The target is the WYL domain-containing protein from Thermicanus.

Target sequence: MRVLLRKALSQQRPIEVIYLDEKGLLTQRVIQVYHFDETHLFGYCFLRREPRTFRLDRILAMTETGKKRSKKIPV

Starting antibody Fv, numbered sequentially along each chain: VH: EVQLQQSGAELVRPGASVKLSCTASGFTITYQAMHWVKQRPEQGLEWIGRIYAGFQIIRYAPKFQDKATITADTSSNTAYLQLSSLTSEDTAVYYCTRHDDGSGSQLAYWGQGTTLTVSS VL: DIQMTQTTSSLSASLGDRVTISCRASQDVDDELNWYQQKPDGTVKLLIYYANRLQSGVPSRFSGSGSGTDYSLTISNLEQEDIATYFCQQAWDDPWTFGGGTKLEIK

A model of the two together, with the target as the first chain:
Amino acid sequence: MRVLLRKALSQQRPIEVIYLDEKGLLTQRVIQVYHFDETHLFGYCFLRREPRTFRLDRILAMTETGKKRSKKIPV
Amino acid sequence: EVQLQQSGAELVRPGASVKLSCTASGFTITYQAMHWVKQRPEQGLEWIGRIYAGFQIIRYAPKFQDKATITADTSSNTAYLQLSSLTSEDTAVYYCTRHDDGSGSQLAYWGQGTTLTVSS
Amino acid sequence: DIQMTQTTSSLSASLGDRVTISCRASQDVDDELNWYQQKPDGTVKLLIYYANRLQSGVPSRFSGSGSGTDYSLTISNLEQEDIATYFCQQAWDDPWTFGGGTKLEIK
Repeated sequence: MRVLLRKALSQQRPIEVIYLDEKGLLTQRVIQVYHFDETHLFGYCFLRREPRTFRLDRILAMTETGKKRSKKIPV
Repeated sequence: EVQLQQSGAELVRPGASVKLSCTASGFTITYQAMHWVKQRPEQGLEWIGRIYAGFQIIRYAPKFQDKATITADTSSNTAYLQLSSLTSEDTAVYYCTRHDDGSGSQLAYWGQGTTLTVSS
Repeated sequence: DIQMTQTTSSLSASLGDRVTISCRASQDVDDELNWYQQKPDGTVKLLIYYANRLQSGVPSRFSGSGSGTDYSLTISNLEQEDIATYFCQQAWDDPWTFGGGTKLEIK
């Protein structure tokens, strides 16, 4: 995870994640990474069209992407 | 347990300024957007704006751009709303609120509200 | 700005009734629609988020429906504690905006 985050940040490329929020809702997010600390990712979320924070322990999957659009995953 | 504790009621004169506070417990405001909402008597709820303390970004509704100043102090875990050049139109209850989590957009946690009365 | 309209400003109903509160957006809000309850003492509580999802701790007699520009909150089996004002709110675009509210009274 952290290797891909450092790569995405240095290359200024968005990532695609599957995120589980605190209420158990799954969403696919495309995120332009701003920075991260030990526990959280700070980025621009294309689904919400705003800055958002993501707990690193709630990111279920992560991959590189070139697209900047996200869609909610129905539950 | 998430709690938002707001400062006490204010009675102020027209033309003055006031600074309202909202102290968070059970989370750190660094990882959240903190919002302010106005409710006038006989009127609905109006979104004033939000602060993303961890990004150092502030957003205002256009109506409040020249009225309100939103700040935060992460060391005291407190968000602030300053209102300037007060008029009777500023008499209202002011709420602070935050999202359910840092990734969402629903306002799940609300402070108790602060009553501001602007009177000559 | 996205205008949110609740055409019914006041509603009176009996205990046990089913009531429906309507909310219309001036444009598509892509299910970014929340419902709030404000008790007479001023306490504000999230009921429904993303148009139809029930917030934790909210009784199942509350439900949300709709899409696009037209949304509804339904309260089944109305109880005394449901005396409140109900607001819809869109979180699709800044500035976030609320409906004018629907005040619910028990007769």

All structures and binding effects described here are computed predictions, not laboratory measurements.

## Round 1

Problem: VH Phe55 rests against target Tyr34, Phe42, Gly43 and Pro51 through Thr53, and VH Ser105 hydrogen-bonds to target Arg52. What follows from changing phenylalanine 55 to methionine and serine 105 to aspartate?

Solution: The variant is more likely to bind, by the model, and becomes the parent, the design that further changes build on. VH Met55 keeps most of the packing, while VH Asp105 forms salt bridges with target Arg48 and Arg52. A carboxylate plausibly suits these arginines better than a hydroxyl, though neither change is tested alone.

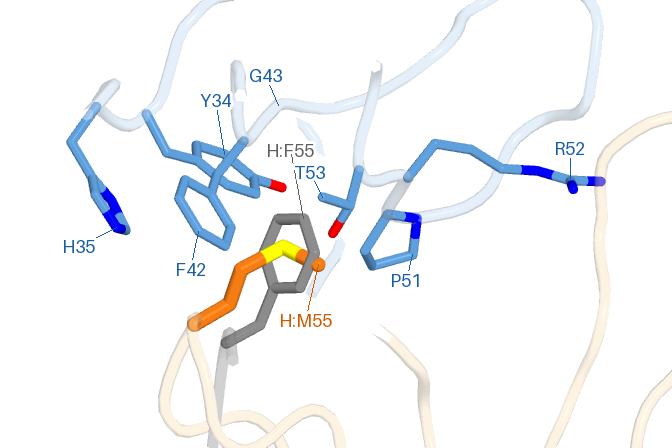
VH phenylalanine 55 to methionine near target Tyr34, Phe42 and Pro51, with the old side chain gray, the new orange and the target blue. Dashes in these pictures mark polar contacts in a single prediction; only those that persist from model to model count as bonds in the text.

## Round 2

Problem: VH Tyr31 hydrogen-bonds to target Asp37 and lies against His40, Phe42 and Thr53. Target Glu50 takes a hydrogen bond from VH Tyr52 and a salt bridge from VH Arg59. How do tyrosine 31 to asparagine, tyrosine 52 to leucine and arginine 59 to methionine fare?

Solution: They are predicted to be severely damaging, and the parent stays. No reliable pose emerges. Removing two rings and two partners of target Glu50 may cost too much at once.

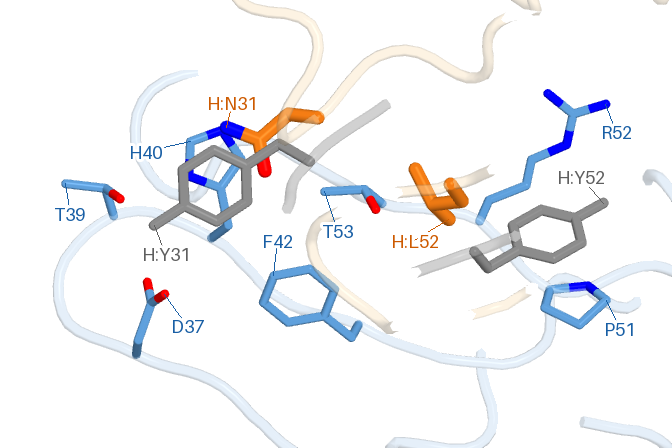
VH tyrosine 31 to asparagine and tyrosine 52 to leucine, near target Asp37, Phe42 and Pro51.

## Round 3

Problem: VH Thr30 grazes target Phe42, VH Tyr52 contacts target Glu50 and Pro51, and the VH Gly54 backbone hydrogen-bonds to target His35. What about threonine 30 to valine, tyrosine 52 to tryptophan and glycine 54 to tyrosine?

Solution: The set is computed to be highly unfavorable and is dropped. The model cannot place the antibody with confidence, perhaps because the larger rings crowd CDR-H2.

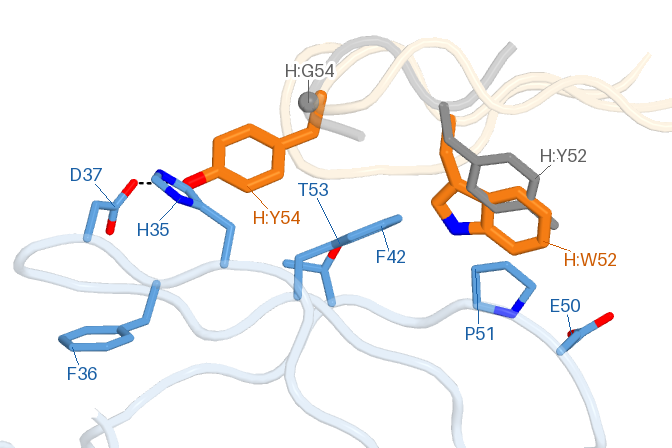
VH glycine 54 to tyrosine and tyrosine 52 to tryptophan, near target His35, Glu50 and Pro51.

## Round 4

Problem: VH Gly54 bonds to target His35, VH Met55 packs around target Tyr34 and Phe42, and VH Gly102 brushes target Asp21, Arg29 and Arg52. What if we change glycine 54 to phenylalanine, methionine 55 to phenylalanine and glycine 102 to histidine?

Solution: By the model, binding becomes far less likely, so the parent stands. The pose is uncertain. VH Phe55 was accommodated in the starting design, so suspicion leans toward the added bulk at the glycines.

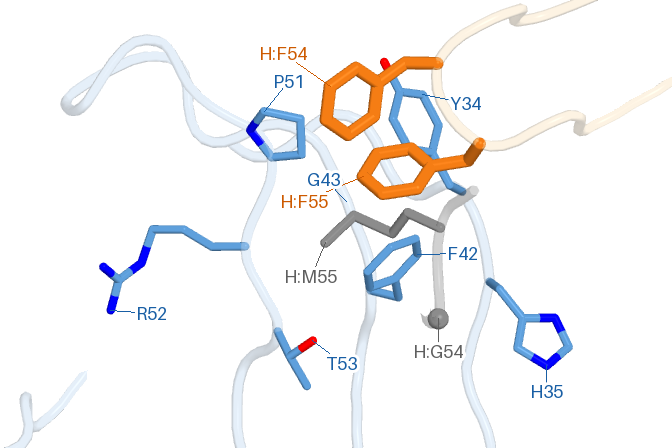
VH methionine 55 and glycine 54, each to phenylalanine, near target Tyr34, His35 and Phe42.

## Round 5

Problem: VH Tyr31 bonds to target Asp37, VH Gly104 skims target Arg48 and Arg52, and VL Tyr49 skims target Lys23. What comes of VH tyrosine 31 to arginine, VH glycine 104 to proline and VL tyrosine 49 to arginine?

Solution: The trio is predicted to be very damaging and is discarded. No dependable complex appears. Proline may constrain CDR-H3, and VL Arg49 may repel target Lys23.

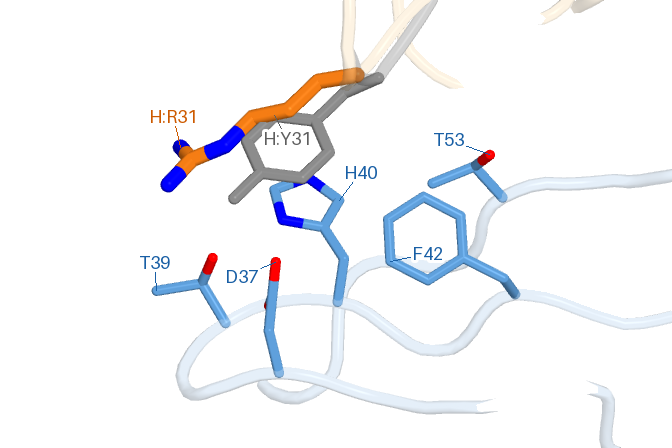
VH tyrosine 31 to arginine, overlaid on the parent's pose near target Asp37, His40 and Phe42.

## Round 6

Problem: VH Tyr31 and Met55 both touch target Phe42, and VL Arg53 sits near the like-charged target Lys23. How do VH tyrosine 31 to phenylalanine, VH methionine 55 to leucine and VL arginine 53 to lysine fare?

Solution: These conservative changes are computed to be strongly unfavorable, leaving the parent in place. Without a trustworthy pose, contacts cannot tell us why.

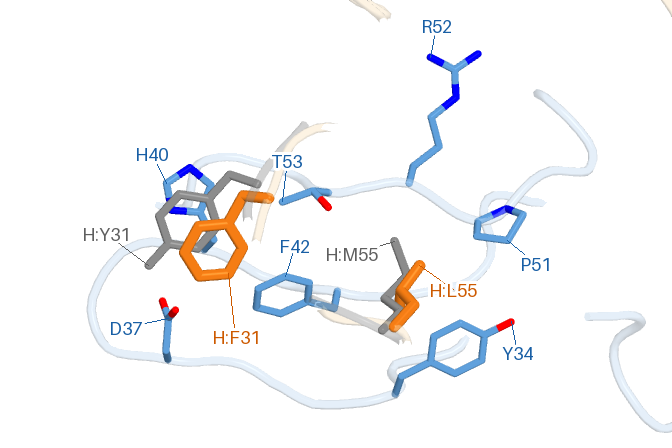
VH methionine 55 to leucine and tyrosine 31 to phenylalanine, overlaid on the parent's pose near target Tyr34, Asp37 and Phe42.

## Round 7

Problem: VH Gly102 lightly touches target Asp21, Arg29 and Arg52, VH Ser103 hydrogen-bonds to target Asp21, and VL Asp30 has no stable contact. What happens with VH glycine 102 to aspartate, VH serine 103 to aspartate and VL aspartate 30 to serine?

Solution: The combination is predicted to be advantageous and becomes the parent. VH Asp102 bonds to the backbone of target Glu22, despite the like charges of Asp21 and Glu22. VH Asp103 leans on target Lys23, VL Ser30 stays uninvolved, and VH Asp105 loses its bridge to target Arg52. These mixed contacts do not readily explain the gain.

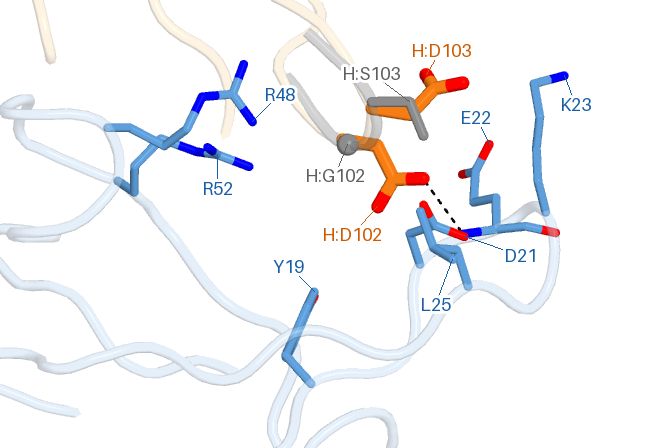
VH glycine 102 and serine 103, each to aspartate, near target Asp21, Glu22 and Lys23.

## Round 8

Problem: VH Tyr31 still bonds to target Asp37, and VH Asp103 touches target Lys23. What do tyrosine 31 to phenylalanine and aspartate 103 to serine do?

Solution: The variant is much less likely to bind, by the model, and is set aside. VH Phe31 keeps target His40, Phe42 and Thr53 but loses Asp37, while VH Ser103 contacts target Asp21 and Arg48. New salt bridges form elsewhere, but VH Gly54 loses target His35. The missing hydroxyl may matter in this pose, as may the missing charge.

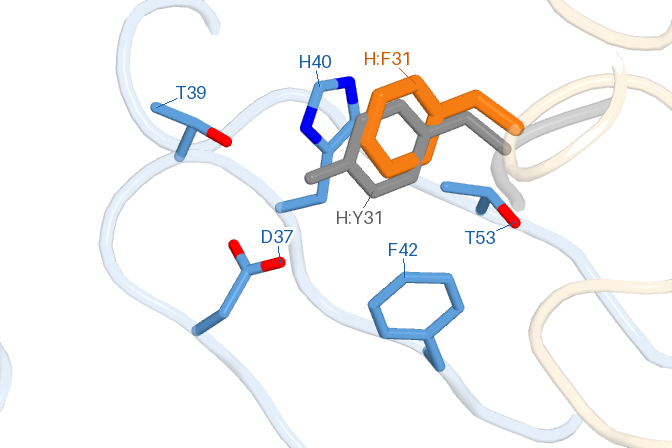
VH tyrosine 31 to phenylalanine, near target Asp37, His40 and Phe42.

## Round 9

Problem: VH Tyr31 contacts target Asp37, His40, Phe42 and Thr53. VH Arg59 pairs with target Glu50 and touches Pro51 and the Val75 backbone. What about tyrosine 31 to methionine with arginine 59 to lysine?

Solution: The pair is computed to be very unfavorable, and the parent remains. No convincing pose is found. Lysine keeps the charge but may not reproduce arginine's several contacts.

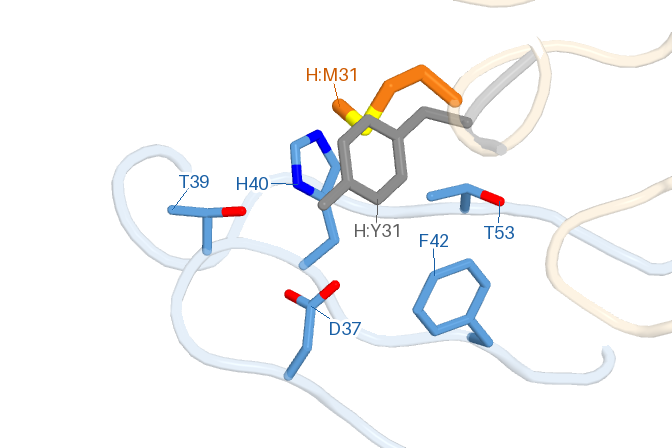
VH tyrosine 31 to methionine, overlaid on the parent's pose near target Asp37, His40 and Phe42.

## Round 10

Problem: VH Tyr31 bonds to target Asp37, and VH Asp102 lies against target Asp21 and Glu22. How do tyrosine 31 to arginine and aspartate 102 to phenylalanine fare?

Solution: The model rates binding far less likely, and neither change is kept. The placement is unresolved, though a large hydrophobic ring may fit poorly among these polar groups.

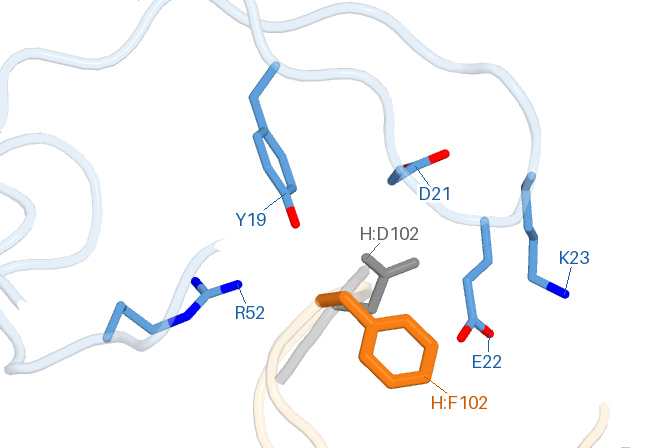
VH aspartate 102 to phenylalanine, overlaid on the parent's pose near target Asp21, Glu22 and Lys23.

## Round 11

Problem: VH Gln32 and Gln56 have no lasting target contact, while VL Trp92 rests on target Arg49. What follows from VH glutamine 32 to phenylalanine, VH glutamine 56 to glycine and VL tryptophan 92 to arginine?

Solution: The set is computed to be favorable, giving a new parent. None of the new residues holds a steady contact, so the interface offers no explanation. An effect on loop shape is possible.

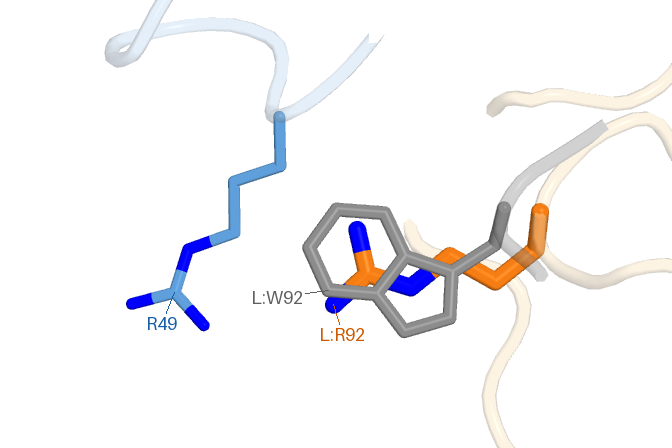
VL tryptophan 92 to arginine, near target Arg49.

## Round 12

Problem: VH Tyr31 now bonds to target Asp37 and Thr39, VH Tyr52 contacts target Glu50 and Pro51, and VL Glu32 has no regular partner. What about VH tyrosine 31 to leucine, VH tyrosine 52 to asparagine and VL glutamate 32 to lysine?

Solution: Together they are predicted to be severely damaging and are dropped. No credible pose results. VH Asn52 may be too short to do the tyrosine's work.

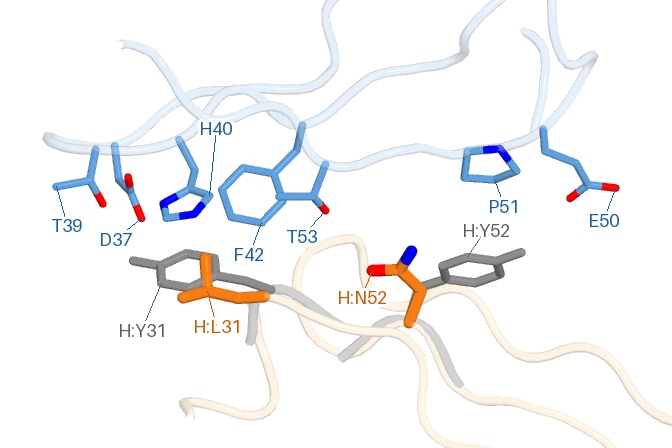
VH tyrosine 31 to leucine and tyrosine 52 to asparagine, overlaid on the parent's pose near target Asp37, Glu50 and Pro51.

## Round 13

Problem: VH Ile29 and Ala53 make no steady contact, while VH Tyr31 bonds to target Asp37 and Thr39. What comes of isoleucine 29 to phenylalanine, tyrosine 31 to leucine and alanine 53 to proline?

Solution: Binding is much less likely, by the model, and the parent holds. The pose shifts, putting VH Leu31 against target His35, Phe36, Asp37 and Phe42, and VH Tyr52 loses its bond to target Glu50. VH Phe29 and Pro53 stay off the target but might distort their loops.

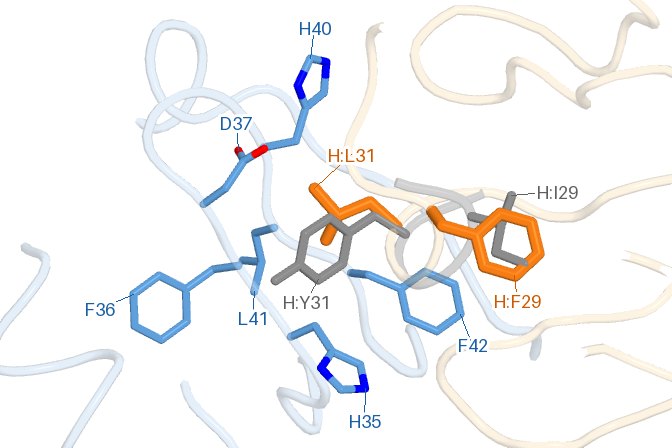
VH tyrosine 31 to leucine and isoleucine 29 to phenylalanine, with the parent overlaid on the new pose near target His35, Phe36 and Asp37.

## Round 14

Problem: VH Tyr31 lies against target Asp37, His40, Phe42 and Thr53, and VH Ile57 against target Tyr34, Pro51 and Val75. How do tyrosine 31 to isoleucine and isoleucine 57 to valine fare?

Solution: They are computed to be highly unfavorable and are not kept. In a shifted pose, VH Ile31 meets target His35, Phe36 and His40, while VH Val57 retains only target Val75. VH Arg50 and Tyr52 both lose their bonds to target Glu50, which may add to the cost of thinner packing.

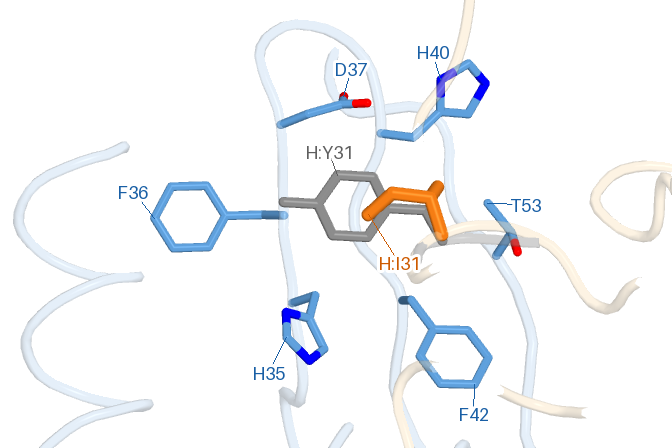
VH tyrosine 31 to isoleucine, with the parent overlaid on the new pose near target His35, Phe36 and His40.

## Round 15

Problem: VH Tyr31 bonds to target Asp37 and Thr39, while VH Asp100 and VL Arg53 lack stable contacts. What happens with VH tyrosine 31 to leucine, VH aspartate 100 to serine and VL arginine 53 to lysine?

Solution: The changes are predicted to be advantageous and are kept. The pose shifts: VH Leu31 packs against target His35, Phe36 and Asp37, and VH Phe32 reaches target His40 and Thr53. VH Ser100 just grazes target Thr53, and VL Lys53 target Lys23. Unlike in rounds 13 and 14, VH Tyr52 keeps its bond to target Glu50. Leucine's value apparently depends on the accompanying changes.

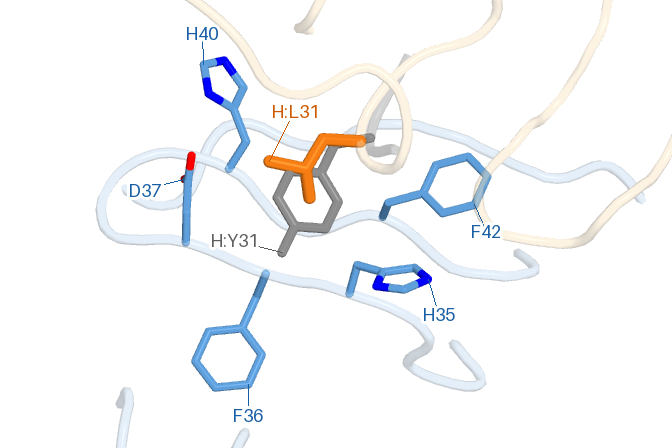
VH tyrosine 31 to leucine, with the parent overlaid on the new pose near target His35, Phe36 and Asp37.

## What the target wants

The best design combines rounds 1, 7, 11 and 15. By the model, it has a confident interface and is far more likely to bind than the start.

Final sequence: VH: EVQLQQSGAELVRPGASVKLSCTASGFTITLFAMHWVKQRPEQGLEWIGRIYAGMGIIRYAPKFQDKATITADTSSNTAYLQLSSLTSEDTAVYYCTRHSDDDGDQLAYWGQGTTLTVSS VL: DIQMTQTTSSLSASLGDRVTISCRASQDVSDELNWYQQKPDGTVKLLIYYANKLQSGVPSRFSGSGSGTDYSLTISNLEQEDIATYFCQQARDDPWTFGGGTKLEIK

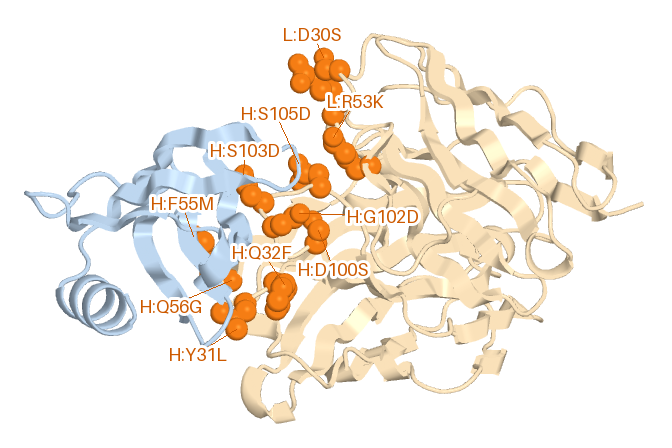
The final complex, with the target pale blue, the binder pale orange and side chains that differ from the start as orange spheres.

The predictions favor an acidic CDR-H3. VH Asp103 and Asp105 both pair with target Arg48 and Arg52, Asp103 also reaches target Arg29, and VH Asp101 bonds to target His40 and the Arg55 backbone.

On the neighboring strands, they favor hydrophobic packing: VH Leu31 on target His35 and Phe36, VH Phe32 on target His40 and Thr53, and flexible VH Met55 on target Tyr34, Phe42, Tyr44 and Pro51. VH Tyr52 supplies both a ring against target Phe42 and Pro51 and a hydroxyl for Glu50.

They disfavor sets that replace VH Tyr52 or Arg59, put rings at VH 54 or 102, or put proline at VH 53 or 104. Replacing VH Tyr31 is favorable only as leucine, in one combination. Because every round bundles changes, these preferences remain inferences.